# Shaping a minibinder against an archaeal Nmd3 domain protein

The starting design was a 71-residue minibinder with three helices, set against an archaeal Nmd3 N-terminal domain-containing protein.

Target sequence: MIKYCPTCNRSSEEARFIGEFCEFCVADKIKATLPKVVKVRRCRVCGSIRDSKGFTQYTDEAMADAIAQQMHAPNCKIKLKEFDEMRRIALLRIECELNEGTVRFNYEVDVRFTKEMCPSCYRKSAGYYEAIVQVRGSEHKVAGFLDSFSRFLEKGNAFVSKTAEMGNGIDMYVSDKKLVTGYFMLHKTIKPKVSYKLYGVKKGKKLYRHIYSVSL

Starting binder sequence: RKMTASEREDILESLIIELLKKLDPNDADDEEIRKFFEKILDKISKNEGLSAEELKELFEKFIDKFLKENQ

The two are predicted to dock like this:
């Protein structure tokens, strides 16, 4: 039996049908309910995108997830095909599951980015640190340590918020004290002297900063 | 194929970082973590002929054991 779409008069020989309507008219009806502009949270410093799990490094998947949260289309899966940074236009591929079938279509949406700073960049700009690593030794040994240690911190997504240069070394203010501990557990030829400095109390628990004195 | 010393170090660094990210610093004692790492690193040092895949499997086995015992 040949069907005719009530809206556009296409036949079932010309187009796939989803219930009484052709796929193109079903798609147009869904598009009419979608926002034309979405607001995406983005860090102005590092470009991280806030998706459903928080701020994360930019990927097309994170951007698609962030856009999907603003689309209010729970029966639809959204993929980012292309993002034009200059025009702030996202080209989306949308797949919606309906009772009578699945419809797929492309959709362009304008993106507006927030002017905010993610928690990580905020902490870095505020000088956040959990440990001080005081490195002393010859210029060559200090440089070698800094290369190794900085690479390790980068792998662990930690940062150095402040440095202070000394005549025979450098003090590094490091954001993550667990990573510092892990570094010295792995690099056992370096034996730091460790001390602790109370810097606060939170919900009855004392908070300590670690101070590592490293002689190379 | 055997790993170079540099490749071995790079893998160990990545594995340690992965474990530290899984630990809640408020729930795990630093000394328990140190003892666990010392035990793993000691066993790994005695098995210098391991491939990269074998090293990862050994480390993951110890991590799983540690996490189950401390839940």

The binder met the target mainly through its first helix. Leu12 and Ile16 lay against target Leu186, while Ile17 and Leu20 reached target Leu179. Asp10 and Glu13 formed salt bridges with target Arg151 and Lys155. From the second helix, Arg34 and Phe37 rested on target Met185. Throughout, residues numbered above 100 belong to the target and the rest to the binder.

All structures and binding changes described here were computed, and none was checked by experiment. Each candidate was built from, and compared with, the best design up to that point, called the template.

## Leu12 to Met and Ile16 to Lys

Both original side chains lay against target Leu186. With these replacements, predicted affinity fell sharply, and the template stayed as it was. No reliable bound arrangement emerged. A charged lysine on a nonpolar patch is the likelier culprit, though the methionine was not tested separately.

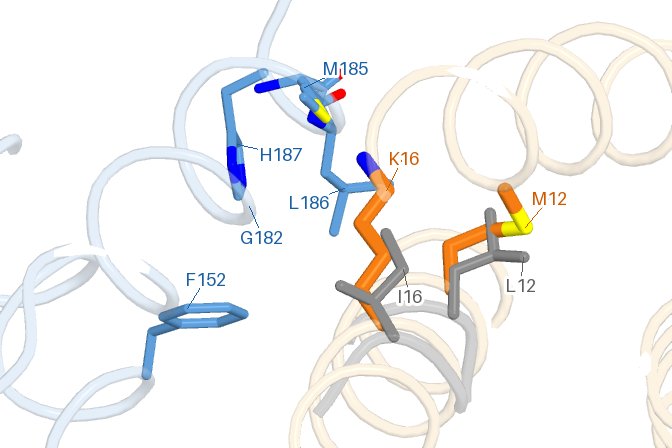
Ile16 to Lys and Leu12 to Met, laid onto the earlier pose near target Met185 and Leu186, with old side chains gray, new ones orange and target residues blue. Here and below, any dashes link polar atoms that lie close in one sampled model; a bond that most other predictions lack is treated as absent in the text.

## Ile33 to Thr and Arg34 to Phe

In the second helix, Ile33 only grazed target Met185, while Arg34 leaned on it. Computed binding went up, and this candidate became the template.

Thr33 made no lasting contact, but Phe34 covered both Thr181 and Met185. Elsewhere, Lys21 gained a hydrogen bond to the backbone of Gly156. An aromatic ring plausibly suits methionine's nonpolar surface better than arginine does, although the gain belongs to the pair.

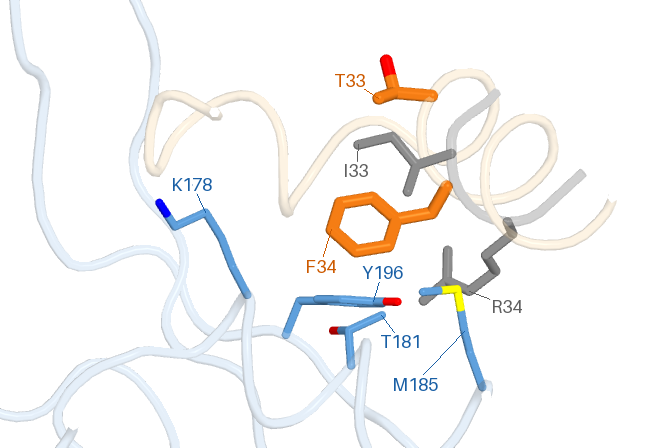
Arg34 to Phe and Ile33 to Thr, with target Lys178, Thr181 and Met185.

## Leu20 to Ile and Phe37 to Ile

Leu20 touched target Lys178 and Leu179, with a backbone hydrogen bond to the former, and Phe37 sat on Met185. The modelled interaction got stronger, so both replacements were carried forward.

The isoleucines kept the same partners, though the hydrogen bond disappeared. Phe34 now also reached Lys178. The new shapes may have let the helices settle more comfortably, but the contacts offer no clear explanation.

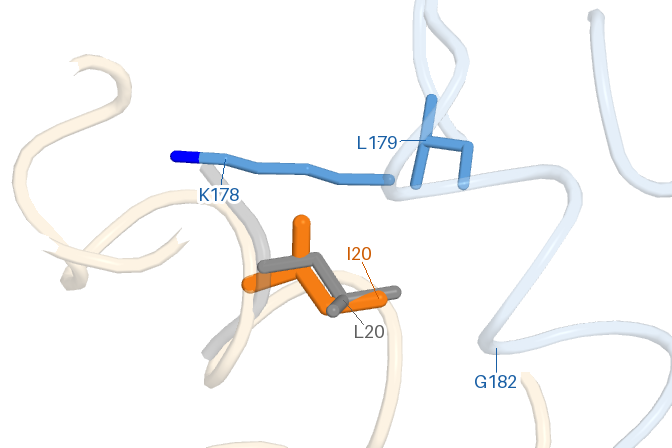
Leu20 to Ile, with target Lys178, Leu179 and Gly182.

## Asp10 to Asn and Glu38 to Arg

Asp10 formed a salt bridge with target Lys155, and Glu38 lay against Met185. Predicted affinity was essentially unchanged, and the template was retained.

Asn10 hydrogen-bonded to Lys155, and Arg38 still touched Met185. Neither negative charge seemed essential, perhaps because each new side chain could hold on to the old partner.

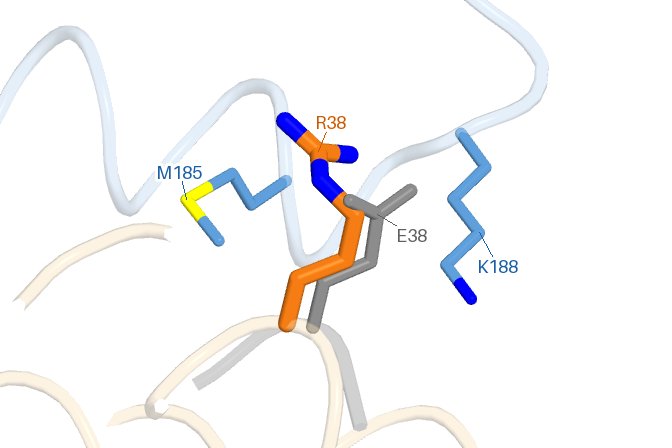
Glu38 to Arg, with target Met185 and Lys188.

## Glu9 to Leu and Asp30 to Glu

Glu9 rested against target His187 and hydrogen-bonded to it, whereas Asp30 had no regular partner. Predicted affinity rose, making this the new template.

Leu9 stayed against His187 without the hydrogen bond, and Glu30 just brushed His210. Elsewhere, Asp24 gained a salt bridge with Lys178, and Asp10 a backbone hydrogen bond to Lys155. A histidine ring can offer a surface for nonpolar packing, which may suit leucine, but neither replacement was isolated.

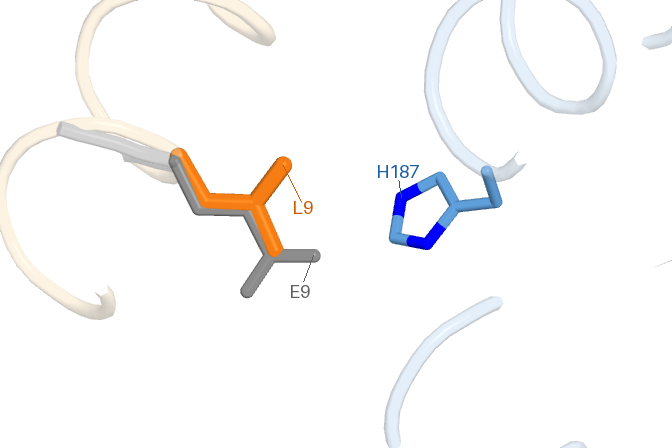
Glu9 to Leu, with target His187.

## Glu38 to Arg and Leu41 to Ala

Glu38 touched target Met185, and Leu41 spanned Met185 and Leu186. Computed binding went down, and the pair was dropped.

Both new residues touched Met185, but Ala41 fell short of Leu186. Salt bridges appeared from binder residues 27, 29 and 30, while Lys21 lost its bond to Gly156. Since Arg38 had been tolerated earlier, the loss of leucine's nonpolar bulk was the more probable cause.

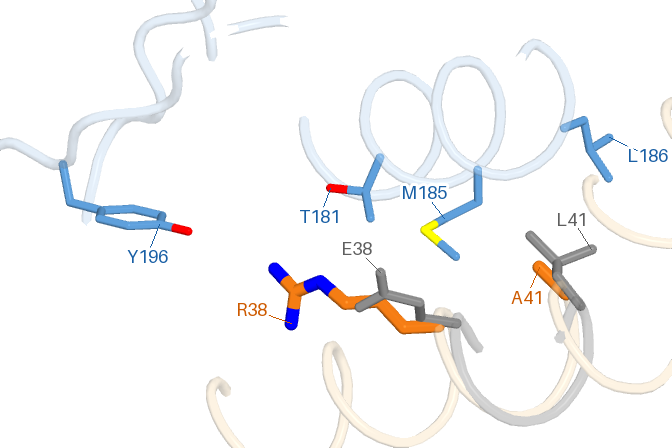
Glu38 to Arg and Leu41 to Ala, with the old binder laid onto the new pose near target Met185 and Leu186.

## Ile17 to Lys and Pro25 to Gln

Ile17 nestled among target Phe152, Lys155, Gly156 and Leu179. In the following loop, Pro25 contacted Lys178, including through a backbone hydrogen bond. The modelled interaction became much weaker, and neither replacement was kept.

The binder could no longer be placed with confidence. Lysine probably brought a charge into a largely nonpolar site, close to the like charge of Lys155. Removing proline may also have loosened the loop.

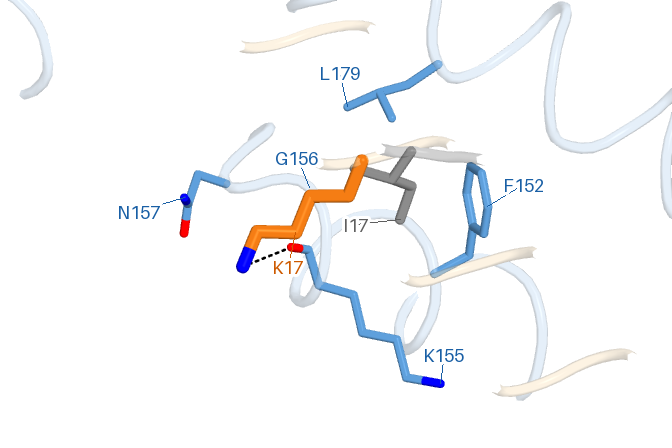
Ile17 to Lys, with target Phe152, Lys155, Gly156 and Leu179.

## Leu9 to Ser and Asp24 to Tyr

Leu9 lay on target His187, and Asp24 formed a salt bridge with Lys178. This candidate lowered predicted affinity and was set aside.

The small serine hardly reached His187. Tyr24 leaned on Lys178 but could not pair with its charge. Either the reduced packing or the missing salt bridge could account for the decline.

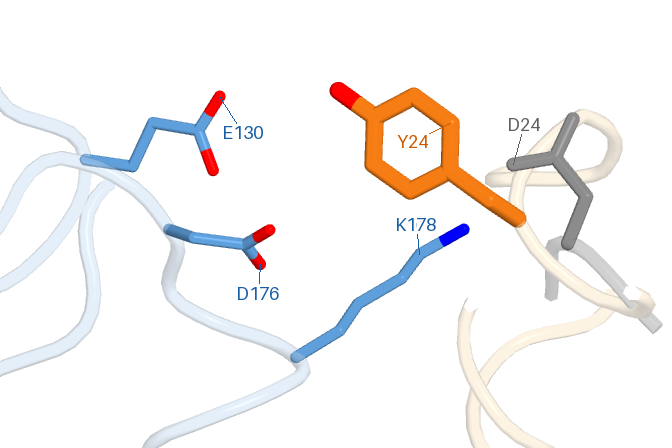
Asp24 to Tyr, with target Glu130, Asp176 and Lys178.

## Ile11 to Leu, Leu19 to Ala and Ile44 to Val

None of these residues, two in the first helix and one in the second, touched the target consistently. Computed binding went up, and all three replacements entered the template.

The new side chains also stayed clear of the target, so contacts do not explain the result. A change in how the binder's own helices fit together is one possibility.

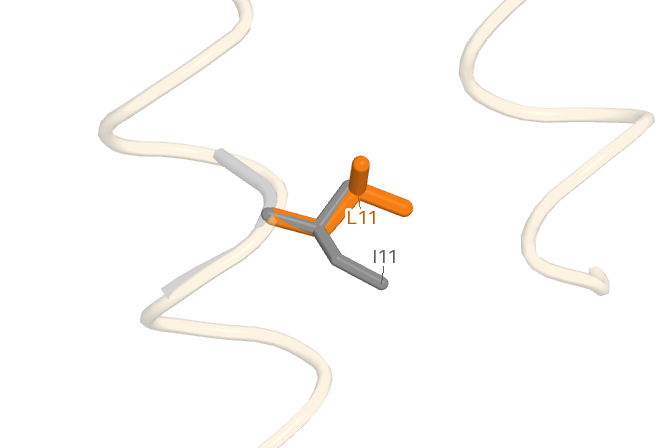
Ile11 to Leu, with no target residue close enough to be drawn.

## Gly49 to Glu and Glu60 to Asn

Gly49, in a loop, and Glu60, in the third helix, had no steady partners on the target. The modelled interaction stayed about as strong, leaving the template in place.

Neither new residue engaged the target. Small contact changes around Lys177 and Lys178 apparently mattered little.

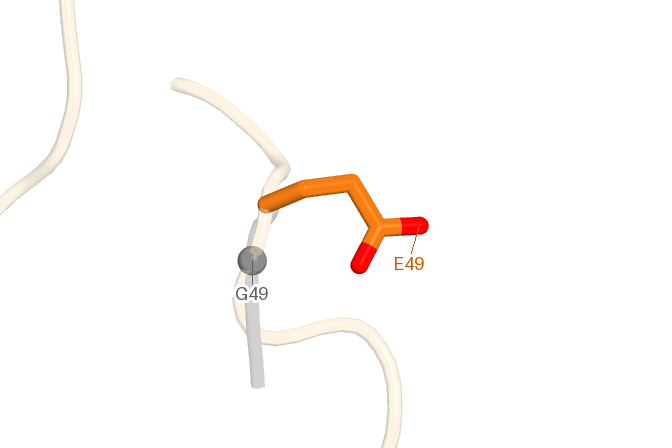
Gly49 to Glu, with no target residue near enough to be shown.

## Ser14 to Asp and Asp27 to Gly

Ser14 was in marginal contact with target Lys155, while Asp27 formed a salt bridge with Lys177. Computed binding held level, so the template did not change.

Asp14 gained a salt bridge with Lys155, and Gly27 gave up the one with Lys177. The effects may have cancelled, or both bridges may have been worth little.

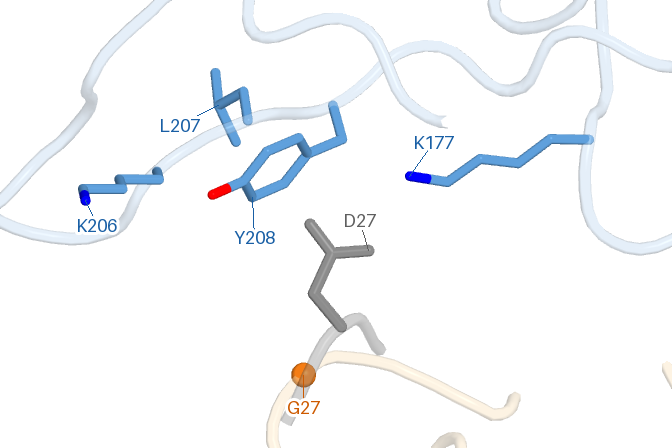
Asp27 to Gly, with target Lys177, Lys206, Leu207 and Tyr208.

## Glu13 to Met and Phe34 to Trp

Glu13 lay against target Phe152 and Leu186, formed a salt bridge with Lys155 and hydrogen-bonded to His187. Phe34 covered Lys178, Thr181 and Met185. Predicted affinity fell, and the candidate was discarded.

Trp34 kept the same partners. Met13 touched Phe152, Lys155 and Leu186 but made neither polar bond, and Lys21 came away from Gly156. Losing the carboxylate is a likely reason, though tryptophan's bulk may have contributed.

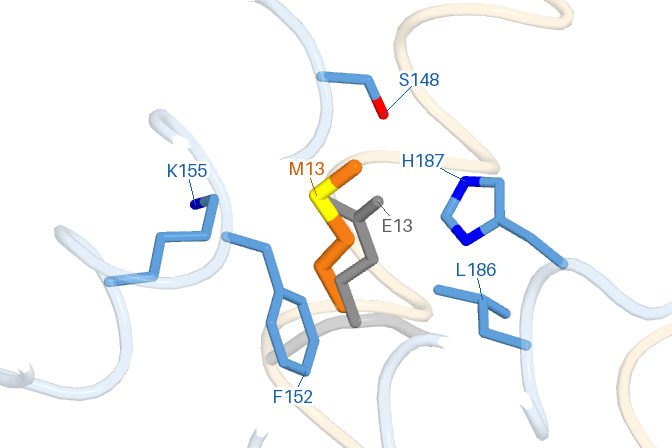
Glu13 to Met, with target Phe152, Lys155, Leu186 and His187.

## Ile16 to Leu and Phe34 to Met

Ile16 touched target Phe152, Gly182 and Leu186, and Phe34 lay across Lys178, Thr181 and Met185. There was no appreciable change in predicted affinity, and the template stood.

Leu16 lost Phe152 but kept the others, while Met34 retained all of phenylalanine's partners. Both positions seemed to accept another sizeable nonpolar side chain, although a new salt bridge from Glu30 to Lys178 may have masked a cost.

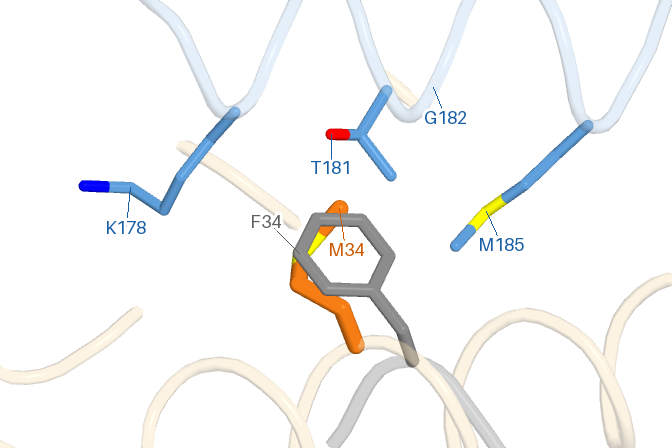
Phe34 to Met, with target Lys178, Thr181 and Met185.

## Leu12 to Lys and Phe34 to Glu

Leu12 rested on target Leu186, and Phe34 on Lys178, Thr181 and Met185. The modelled interaction got weaker, so neither replacement went forward.

Lys12 still reached Leu186, but Glu34 touched only Thr181 and Met185, forming no salt bridge with Lys178. Ile16 also lost Phe152. Charged groups are costly to remove from water, which probably made them poor partners for this nonpolar surface.

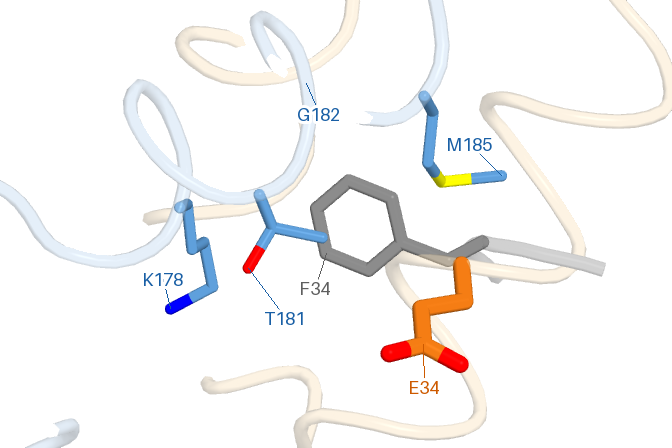
Phe34 to Glu, with target Lys178, Thr181 and Met185.

## Leu12 to Val, Lys21 to His and Phe34 to Met

Leu12 contacted target Leu186, Lys21 hydrogen-bonded to the Gly156 backbone, and Phe34 spanned Lys178, Thr181 and Met185. Computed binding went down, and the template was kept.

Val12 and His21 preserved their contacts, but Met34 missed Lys178 this time, and Asp27 lost its bridge to Lys177. Because Met34 had been tolerated before, suspicion falls on the shorter valine, the histidine or the combination.

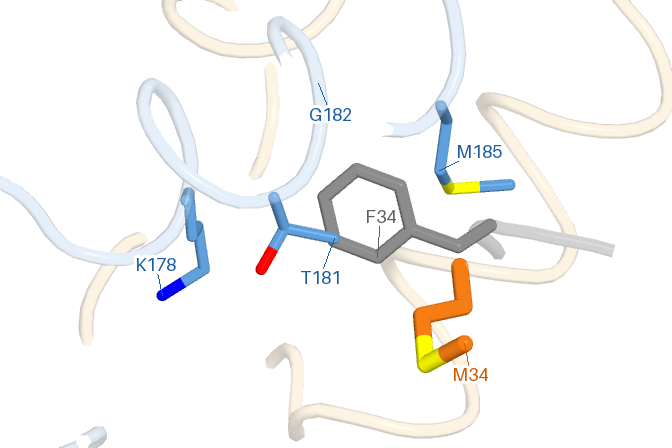
Phe34 to Met, with target Lys178, Thr181, Gly182 and Met185.

## Glu13 to Ile and Asp27 to Asn

Glu13 combined nonpolar packing with its bonds to target Lys155 and His187, and Asp27 paired with Lys177. Predicted affinity dropped steeply, and the candidate was not adopted.

No dependable model of the complex resulted. Asp27 had earlier been removed with little net effect, which points toward position 13, where isoleucine can make neither polar bond.

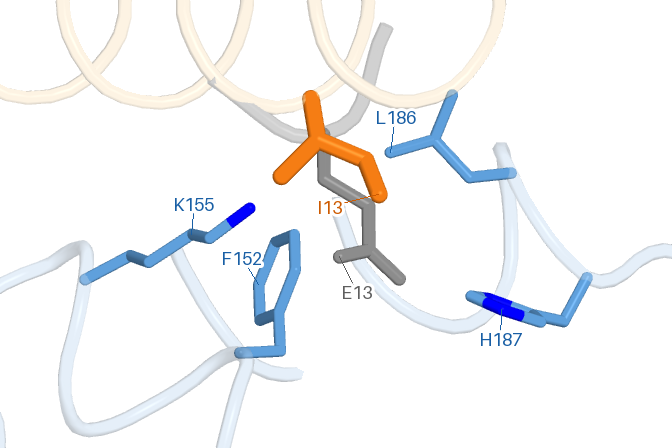
Glu13 to Ile, with target Phe152, Lys155, Leu186 and His187.

## Ile17 to Asn, Glu30 to Asp and Leu41 to Phe

Ile17 filled the site by target Phe152 and Leu179, Glu30 skimmed Thr181 and His210, and Leu41 touched Met185. The modelled interaction was far weaker, leaving the template unaltered.

The binding geometry was too uncertain to assign contacts. As with lysine earlier, a polar side chain at position 17 probably suited its surroundings poorly, though the other replacements may share responsibility.

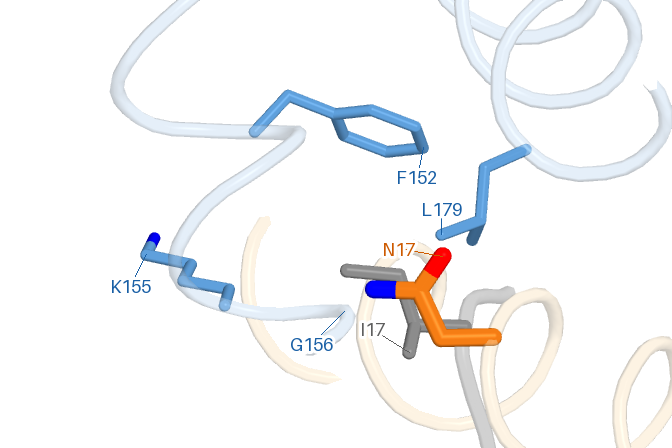
Ile17 to Asn, with target Phe152, Lys155, Gly156 and Leu179.

## Glu13 to Val and Lys21 to Arg

Glu13 linked target Lys155 and His187 while lying on Phe152 and Leu186, and Lys21 bonded to the Gly156 backbone. Computed binding went down, and the pair was left behind.

Arg21 kept that bond and added a salt bridge with Asp176. Val13 retained only the nonpolar contacts, and Asp10 lost its bridge to Lys155. The decline again suggests that glutamate's polar bonds mattered.

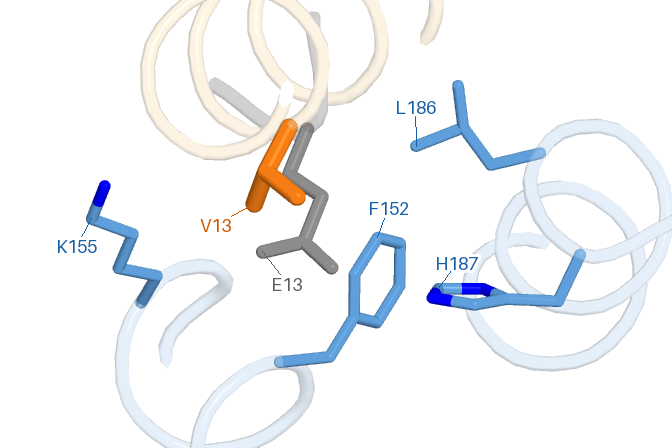
Glu13 to Val, with target Phe152, Lys155, Leu186 and His187.

## The best design

The best design was the template produced by Ile11 to Leu, Leu19 to Ala and Ile44 to Val. It also carried Leu9, Ile20, Glu30, Thr33, Phe34 and Ile37. Its predicted affinity was far above that of the start, and its interface was modelled with confidence.

Final binder sequence: RKMTASERLDLLESLIIEAIKKLDPNDADEEETFKFIEKILDKVSKNEGLSAEELKELFEKFIDKFLKENQ

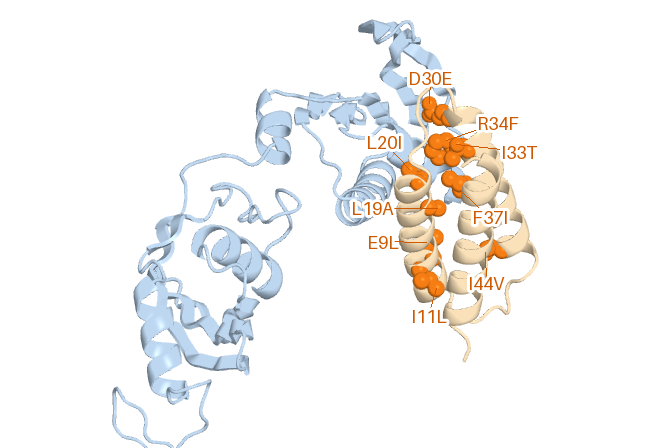
The whole final complex, with the target pale blue, the binder pale orange and side chains that differ from the start as orange spheres.

## What this target wants from a binder

The predictions favor nonpolar coverage of target Phe152, Leu179, Met185 and Leu186. In the first helix, Leu12, Ile16, Ile17 and Ile20 supplied it, with Leu9 extending onto His187. In the second, Phe34, Ile37 and Leu41 gathered around Met185. Leucine at 16 and methionine at 34 were tolerated together.

Among polar residues, the predictions most clearly favor Glu13, which reached both Lys155 and His187. Every candidate that made it nonpolar lost computed binding. The charges at positions 10, 27 and 38 appeared more negotiable.

The models argue against charged or polar side chains at position 17, charges at 12, 16 and 34, and shrinking Leu41 to alanine. Since replacements were tested in groups, these preferences remain inferences about individual positions.